Q: The target is the BolA protein from Rhodobacterales: MGRKMDRAAEIRATLERSFDAQFLEVVDESAQHNGHAGAPDGGQSHFRVRIRAPELSAMSRINRHRAIHGAIGSDLMGKIHALAIEVDA

The starting minibinder is: SPRSPFQEFAEQLELLDYDDLKQLFDEEPDPVEALKSLAKLFFNDPEDKKIFEKVAEENREALEKASKGGKGGFKELKEVIKNILITAENLANQ

In silico complex, binder last:
């Protein structure tokens, strides 16, 4: 990937590879937070994920959050400030 | 109307059932560490997480008592966590 960094696209790609998503939405919410784009990378700091997938529906609520964090991975998670997760059952 | 990150956490906490919390505390018997792992999942802002974790440590004894109550203590455990959230929110607003 030789393009400018797009963290929402990276997050979306990790989740699409990891789950058979029936619905997937990744939104950059950085402008909505107190302290705005205070992250060093110019504002791609706060994201919301909304996803519906059969694998996630079968898990406990704790395991759904863990599975999504794990799919995104520690490297990418470490580059974002915050992640809000909504799993549609 | 504003909904704070601590209120959002409390809403997520209400959605957890006994099996969810039992899983968390069985995996991490130290109740403060269990709450830190929960905060990693439910907070969006590292500073809110830090304040929550500090207040959780200050309430270690209440957490230890409630976490040992089994199914009968589940409601008390949620109430202790909600009180931690209220305290943390008050500190965050100072």
């Amino acid at each position: 990937m030789g393009r400018k960094m797009d963290r929402a696209a990276e997050i979306r790609a990790t989740l699409e590879r990891s789950f058979d998503a029936q619905f997937l939405e990744v939104v950059d919410e950085s402008a909505q937070h107190n302290g705005h784009a205070g992250a060093p990378d110019g504002g791609q700091s706060h994201f919301r994920v909304r996803i519906r997938a059969p694998e996630l529906s079968a898990m406990s609520r704790i395991n759904r959050h863990r599975a999504i964090h794990g799919a995104i991975g520690s490297d990418l998670m470490g580059k974002i400030h915050a992640l809000a997760i909504e799993v549609d059952a | 109307s504003p909904r704070s990150p601590f209120q959002e956490f409390a809403e997520q906490l209400e959605l957890l059932d006994y099996d969810d919390l039992k899983q968390l505390f069985d995996e991490e018997p130290d109740p403060v560490e269990a709450l830190k792992s929960l905060a990693k999942l439910f907070f969006n802002d590292p500073e809110d997480k830090k304040i929550f974790e500090k207040v959780a440590e200050e309430n270690r004894e209440a957490l230890e008592k409630a976490s040992k109550g089994g199914k009968g203590g589940f409601k008390e455990l949620k109430e202790v966590i909600k009180n931690i959230l209220i305290t943390a929110e008050n500190l965050a607003n100072q």

A: Every structure and binding outcome here is predicted, and none is measured.

Q: The binder's F42, in helix 3, rests against the target's H65. True or false: F42I weakens predicted binding.

A: True, it becomes weaker. I42 only grazes the target's L83, and new contacts elsewhere don't compensate. The flat aromatic ring probably fits against H65 better than a branched side chain does.

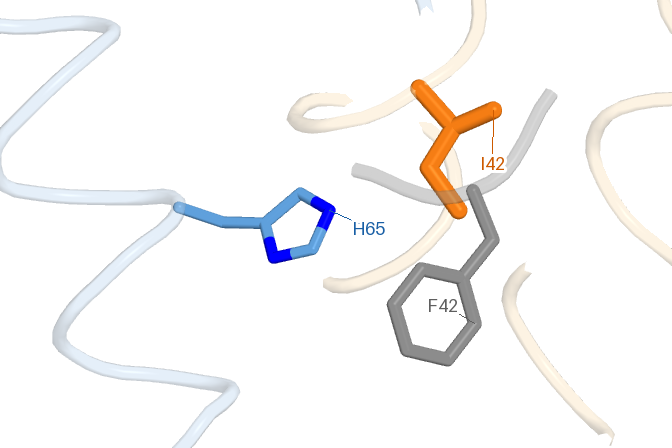
F42I beside the target's H65, with the old side chain gray, the new one orange and target residues blue. In every panel, a dashed line is a polar contact in that particular model; the text goes by what most predictions agree on, which may be fewer bonds.

Q: The binder's loop residue N44 lies against the target's A82 and A84. Is N44L an upgrade?

A: Yes, a predicted upgrade, and this mutant becomes the parent sequence. L44 has no stable target contact, so the reason is unclear. An indirect effect is possible, since the binder's F43 now reaches the target's M77, and its E8 pairs with the target's R48.

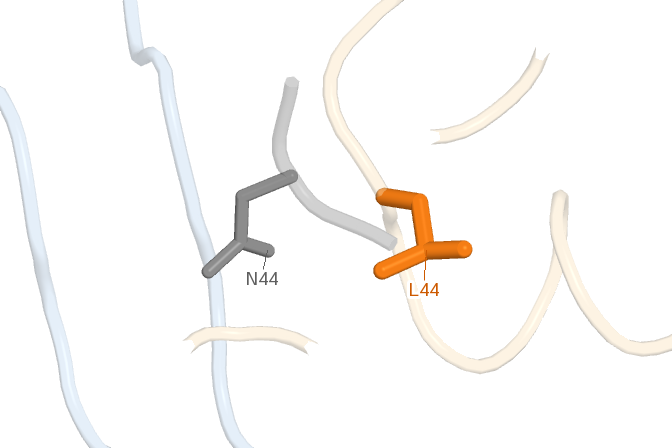
N44L, with the old binder overlaid on the new pose and no target residue near enough to draw.

Q: Next door, D45 just brushes the target's H81. Is binding preserved, improved or reduced following D45L?

A: Improved, in the prediction, so D45L joins the parent sequence. L45 packs against the target's H81, and L44 now meets the target's M77. Trading a charge for a hydrophobic side chain likely helps the loop settle on this largely nonpolar patch.

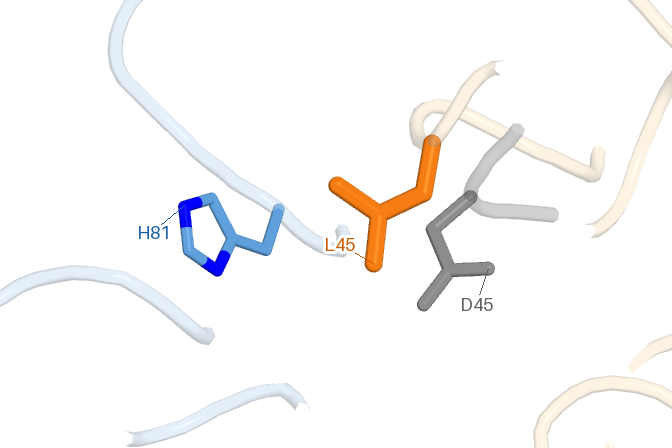
D45L beside the target's H81.

Q: In binder helix 2, D20 forms a salt bridge with the target's R61 and hydrogen-bonds to its backbone. True or false: D20S makes a weaker binder.

A: True, predicted binding drops. S20 keeps the hydrogen bond and touches the target's I62, but a neutral serine cannot form the salt bridge, which probably explains the loss.

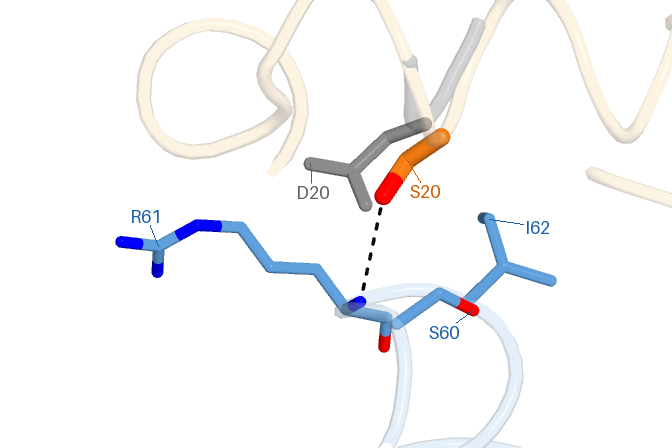
D20S with the target's S60, R61 and I62.

Q: The binder's E11 and E53, in helices 1 and 4, make no lasting target contact. Is E11K+E53D an upgrade?

A: Yes, a large predicted upgrade, and both enter the parent sequence. Neither new residue holds a target contact, although the binder's P2, E8 and Q12 now meet the target's H33, A84 and H65, respectively. The contacts give no direct explanation, and neither mutation can be credited alone.

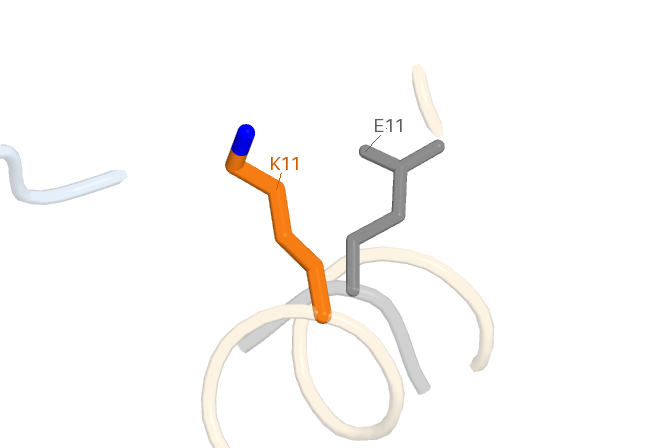
E11K, with no target residue near enough to draw.

Q: S1, at the binder's N-terminus, also lacks a steady partner. Does S1Q preserve, improve or reduce binding?

A: Predicted binding is preserved. Q1 finds no partner either, which likely explains why, and the parent sequence keeps S1.

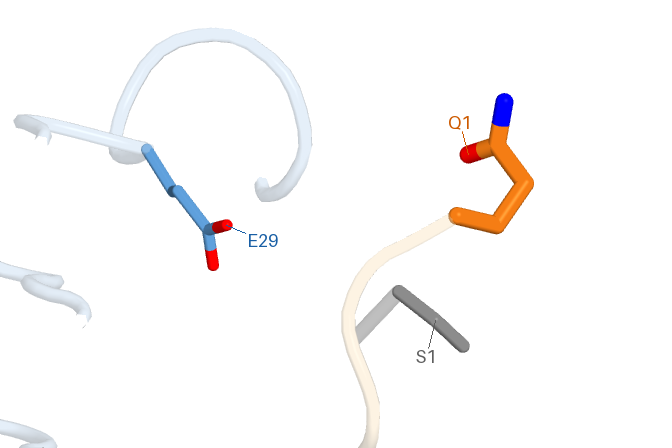
S1Q with the target's E29.

Q: The binder's loop residue D17 forms a salt bridge with the target's R61. L41, in helix 3, nestles against the target's H65, R66 and H69, with a backbone hydrogen bond to H69. True or false: D17W+L41S weakens binding.

A: True, it is predicted to be far weaker. W17 leans on R61 without pairing charges, and S41 hardly reaches H65 and H69. The lost salt bridge, the lost packing or both could be responsible.

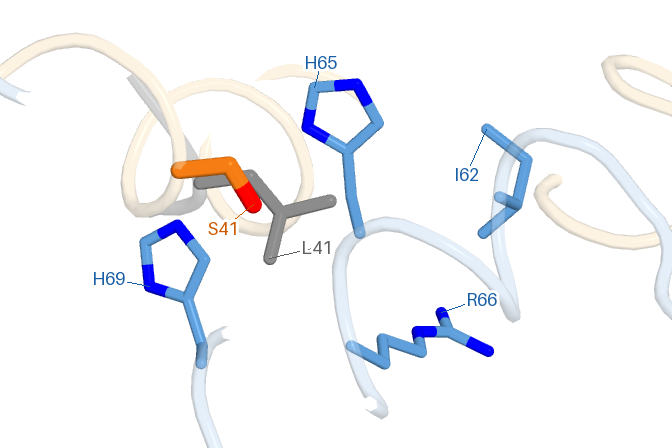
L41S with the target's I62, H65, R66 and H69.

Q: Q23, in binder helix 2, hydrogen-bonds to the target's S60 and N63. Is Q23I an upgrade?

A: No, a predicted downgrade. I23 only skims the target's S60, N63 and R66. Its side chain cannot make hydrogen bonds, which this polar spot seems to reward.

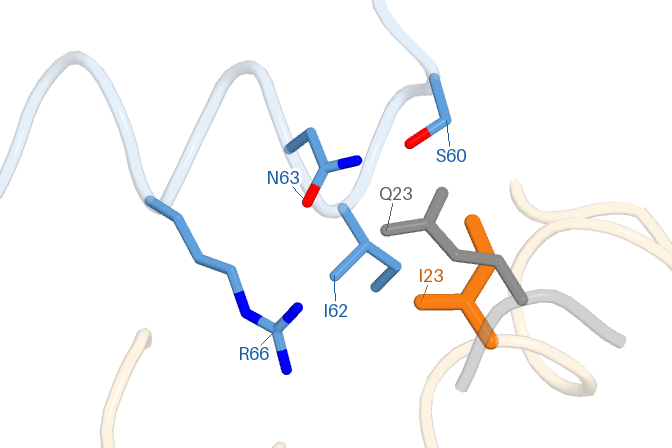
Q23I with the target's S60, I62, N63 and R66.

Q: In the parent sequence, D17 pairs with the target's R61, and L44 now sits against the target's M77, I80, H81 and A82. Is binding preserved, improved or reduced following D17Y+L44D?

A: Greatly reduced, by prediction, with no reliable pose from which to read contacts. Placing a carboxylate on a nonpolar patch is plausibly costly, but so is giving up the salt bridge, and this mutant doesn't separate the two.

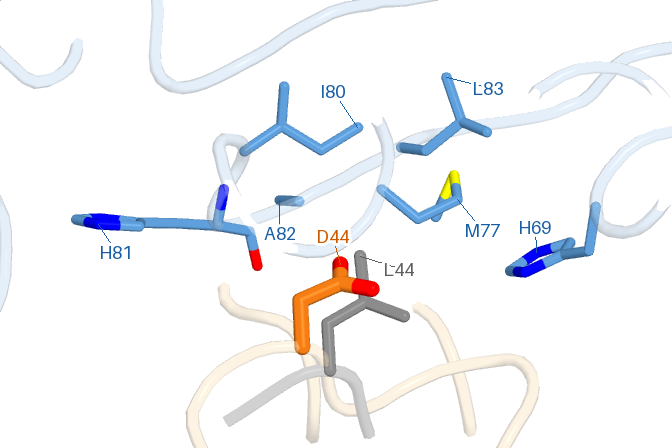
L44D with the target's H69, M77, I80, H81, A82 and L83.

Q: The binder's L41 covers the target's H65, R66 and H69, while L44 covers the patch around M77. True or false: L41A+L44I makes a weaker binder.

A: True, far weaker as modelled. A41 retains only the backbone hydrogen bond to H69, whereas I44 keeps the leucine's partners and adds the target's L83. That suggests lost packing at 41, though L44I may contribute, and the binder's D20 also loses its hydrogen bond to the target's R61.

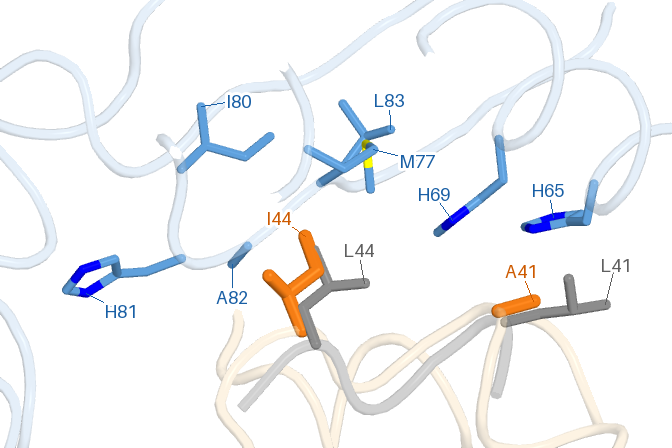
L41A+L44I with target residues including H65, H69, M77 and H81.

Q: Is L44K alone an upgrade, replacing the leucine that touches the target's M77, I80, H81 and A82?

A: No, a large predicted downgrade. K44 hydrogen-bonds to the target's H69 and still touches M77 and H81, but lets go of I80 and A82. The binder's L41 also slips off the target's H65. A new polar bond apparently cannot repay the lost hydrophobic packing.

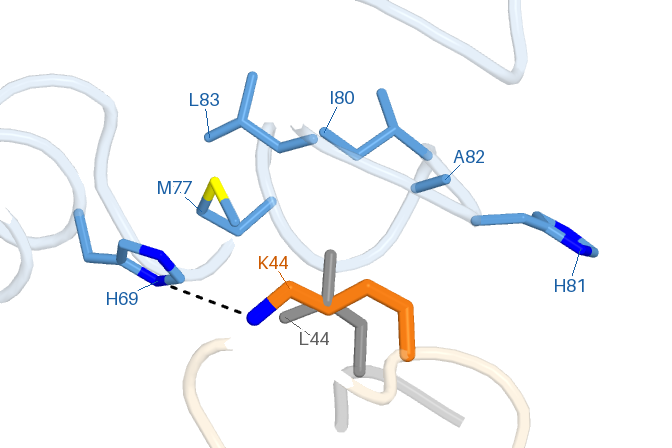
L44K with the target's H69, M77, I80, H81, A82 and L83.

Q: S1E+L41K changes the binder's free tip and the leucine lying on the target's H65, R66 and H69. Is binding preserved, improved or reduced?

A: Predicted binding is sharply reduced, and no trustworthy pose emerges. Since position 1 tolerates glutamine, suspicion falls on the lysine, whose positive charge would sit near the target's R66. Still, S1E isn't ruled out.

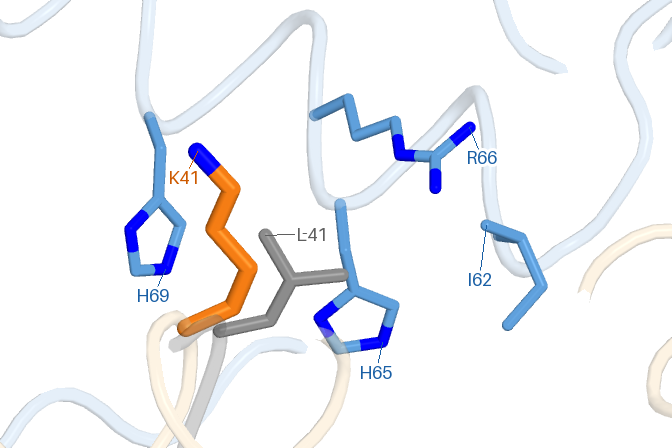
L41K with the target's I62, H65, R66 and H69.

Q: E27, in binder helix 2, forms a salt bridge with the target's R66. True or false: E27D weakens binding.

A: True, and the predicted loss is large. D27 has no consistent target contact. Aspartate carries the same charge but is one methylene shorter, so it probably cannot reach R66.

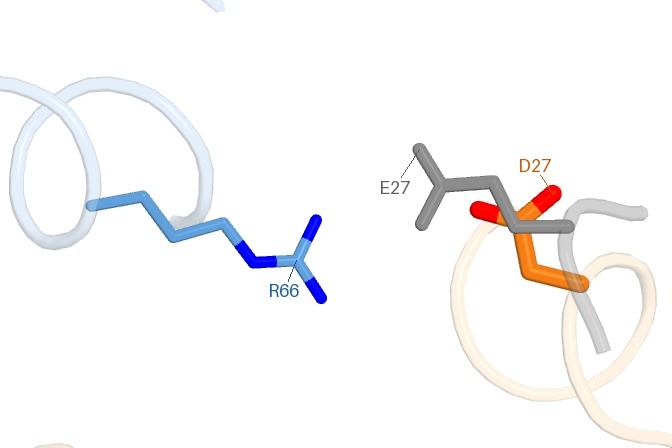
E27D beside the target's R66.

Q: The binder's loop residue L16 rests on the target's R61. Is L16Y an upgrade?

A: No, more of a predicted sidegrade, so the parent sequence keeps L16. Y16 touches the target's R61 and I62, suggesting room for a ring but little to gain from one.

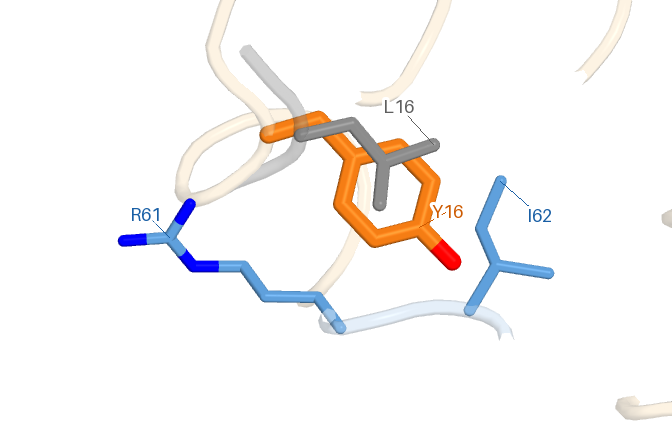
L16Y with the target's R61 and I62.

Q: Back at the binder's E27, partner of the target's R66, does E27Y preserve, improve or reduce binding?

A: It reduces predicted binding. Y27 finds no stable contact, and the binder's Q23 loses its hydrogen bond to the target's N63. Taken with E27D, this suggests that the position needs both reach and negative charge.

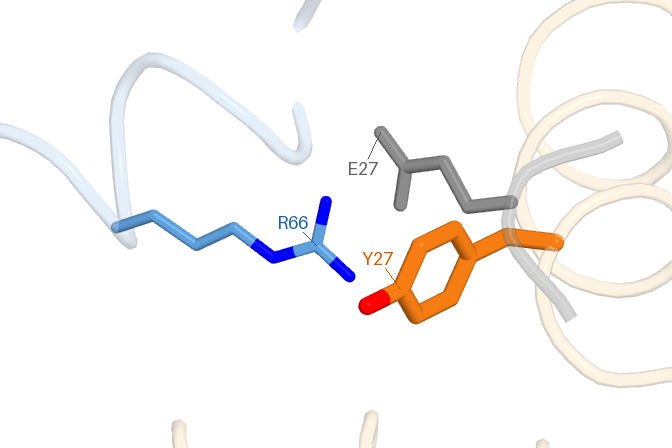
E27Y beside the target's R66.

Q: Q12, in binder helix 1, lies against the target's H65 and hydrogen-bonds to the backbone of its I85. True or false: Q12T makes a weaker binder.

A: False; predicted binding barely shifts, and the parent sequence keeps Q12. T12 loses the hydrogen bond and only brushes H65. A new salt bridge from the binder's E8 to the target's R48 may compensate, though the binder's R3 also brings a like charge near R48.

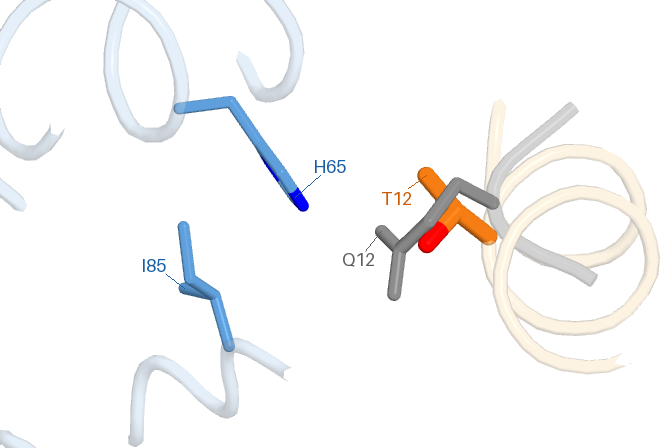
Q12T with the target's H65 and I85.

Q: Is L41D an upgrade over the leucine packed against the target's H65, R66 and H69?

A: No, a steep predicted downgrade. D41 keeps its packing and backbone hydrogen bond with H69 but loses H65 and R66, and the binder's L38 leaves the target's I62. This single mutation supports the inference from the paired ones that position 41 needs hydrophobic bulk.

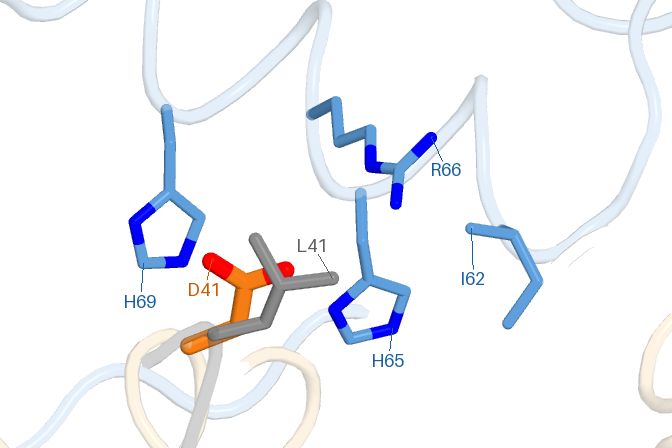
L41D with the target's I62, H65, R66 and H69.

Q: Which design comes out best overall?

A: The one carrying E11K+N44L+D45L+E53D, which has a confidently modelled interface and is predicted to bind far better than the start: SPRSPFQEFAKQLELLDYDDLKQLFDEEPDPVEALKSLAKLFFLLPEDKKIFDKVAEENREALEKASKGGKGGFKELKEVIKNILITAENLANQ

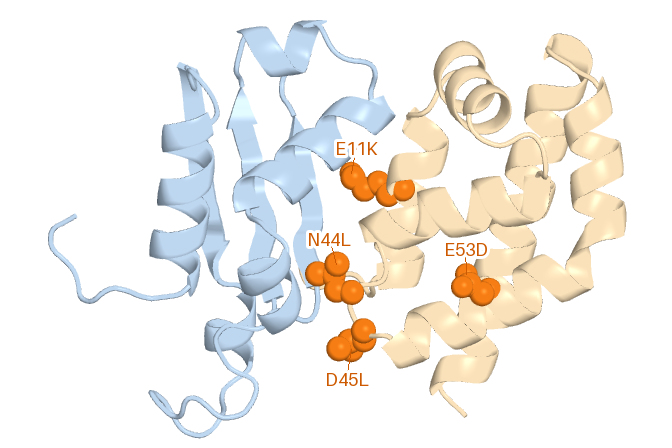
The final complex, with the target pale blue, the binder pale orange and side chains that differ from the start as orange spheres.

Q: What does this target want from a binder?

A: The predictions favor hydrophobic packing in two places: the binder's L41 and F42 on the target helix around H65, and its L44 and L45 on the patch formed by the target's M77, I80, H81 and A82. They also favor well-matched polar partners: D20, and perhaps D17, for the target's R61, Q23 for its S60 and N63, and the long, acidic E27 for its R66. The binder's K11 and D53 are favored as a pair, for unclear reasons, while positions 1, 12 and 16 tolerate the substitutions tried. The predictions argue against small or charged residues at 41, charges at 44, isoleucine at 23 or 42, and any change that breaks the salt bridges at 20 and 27.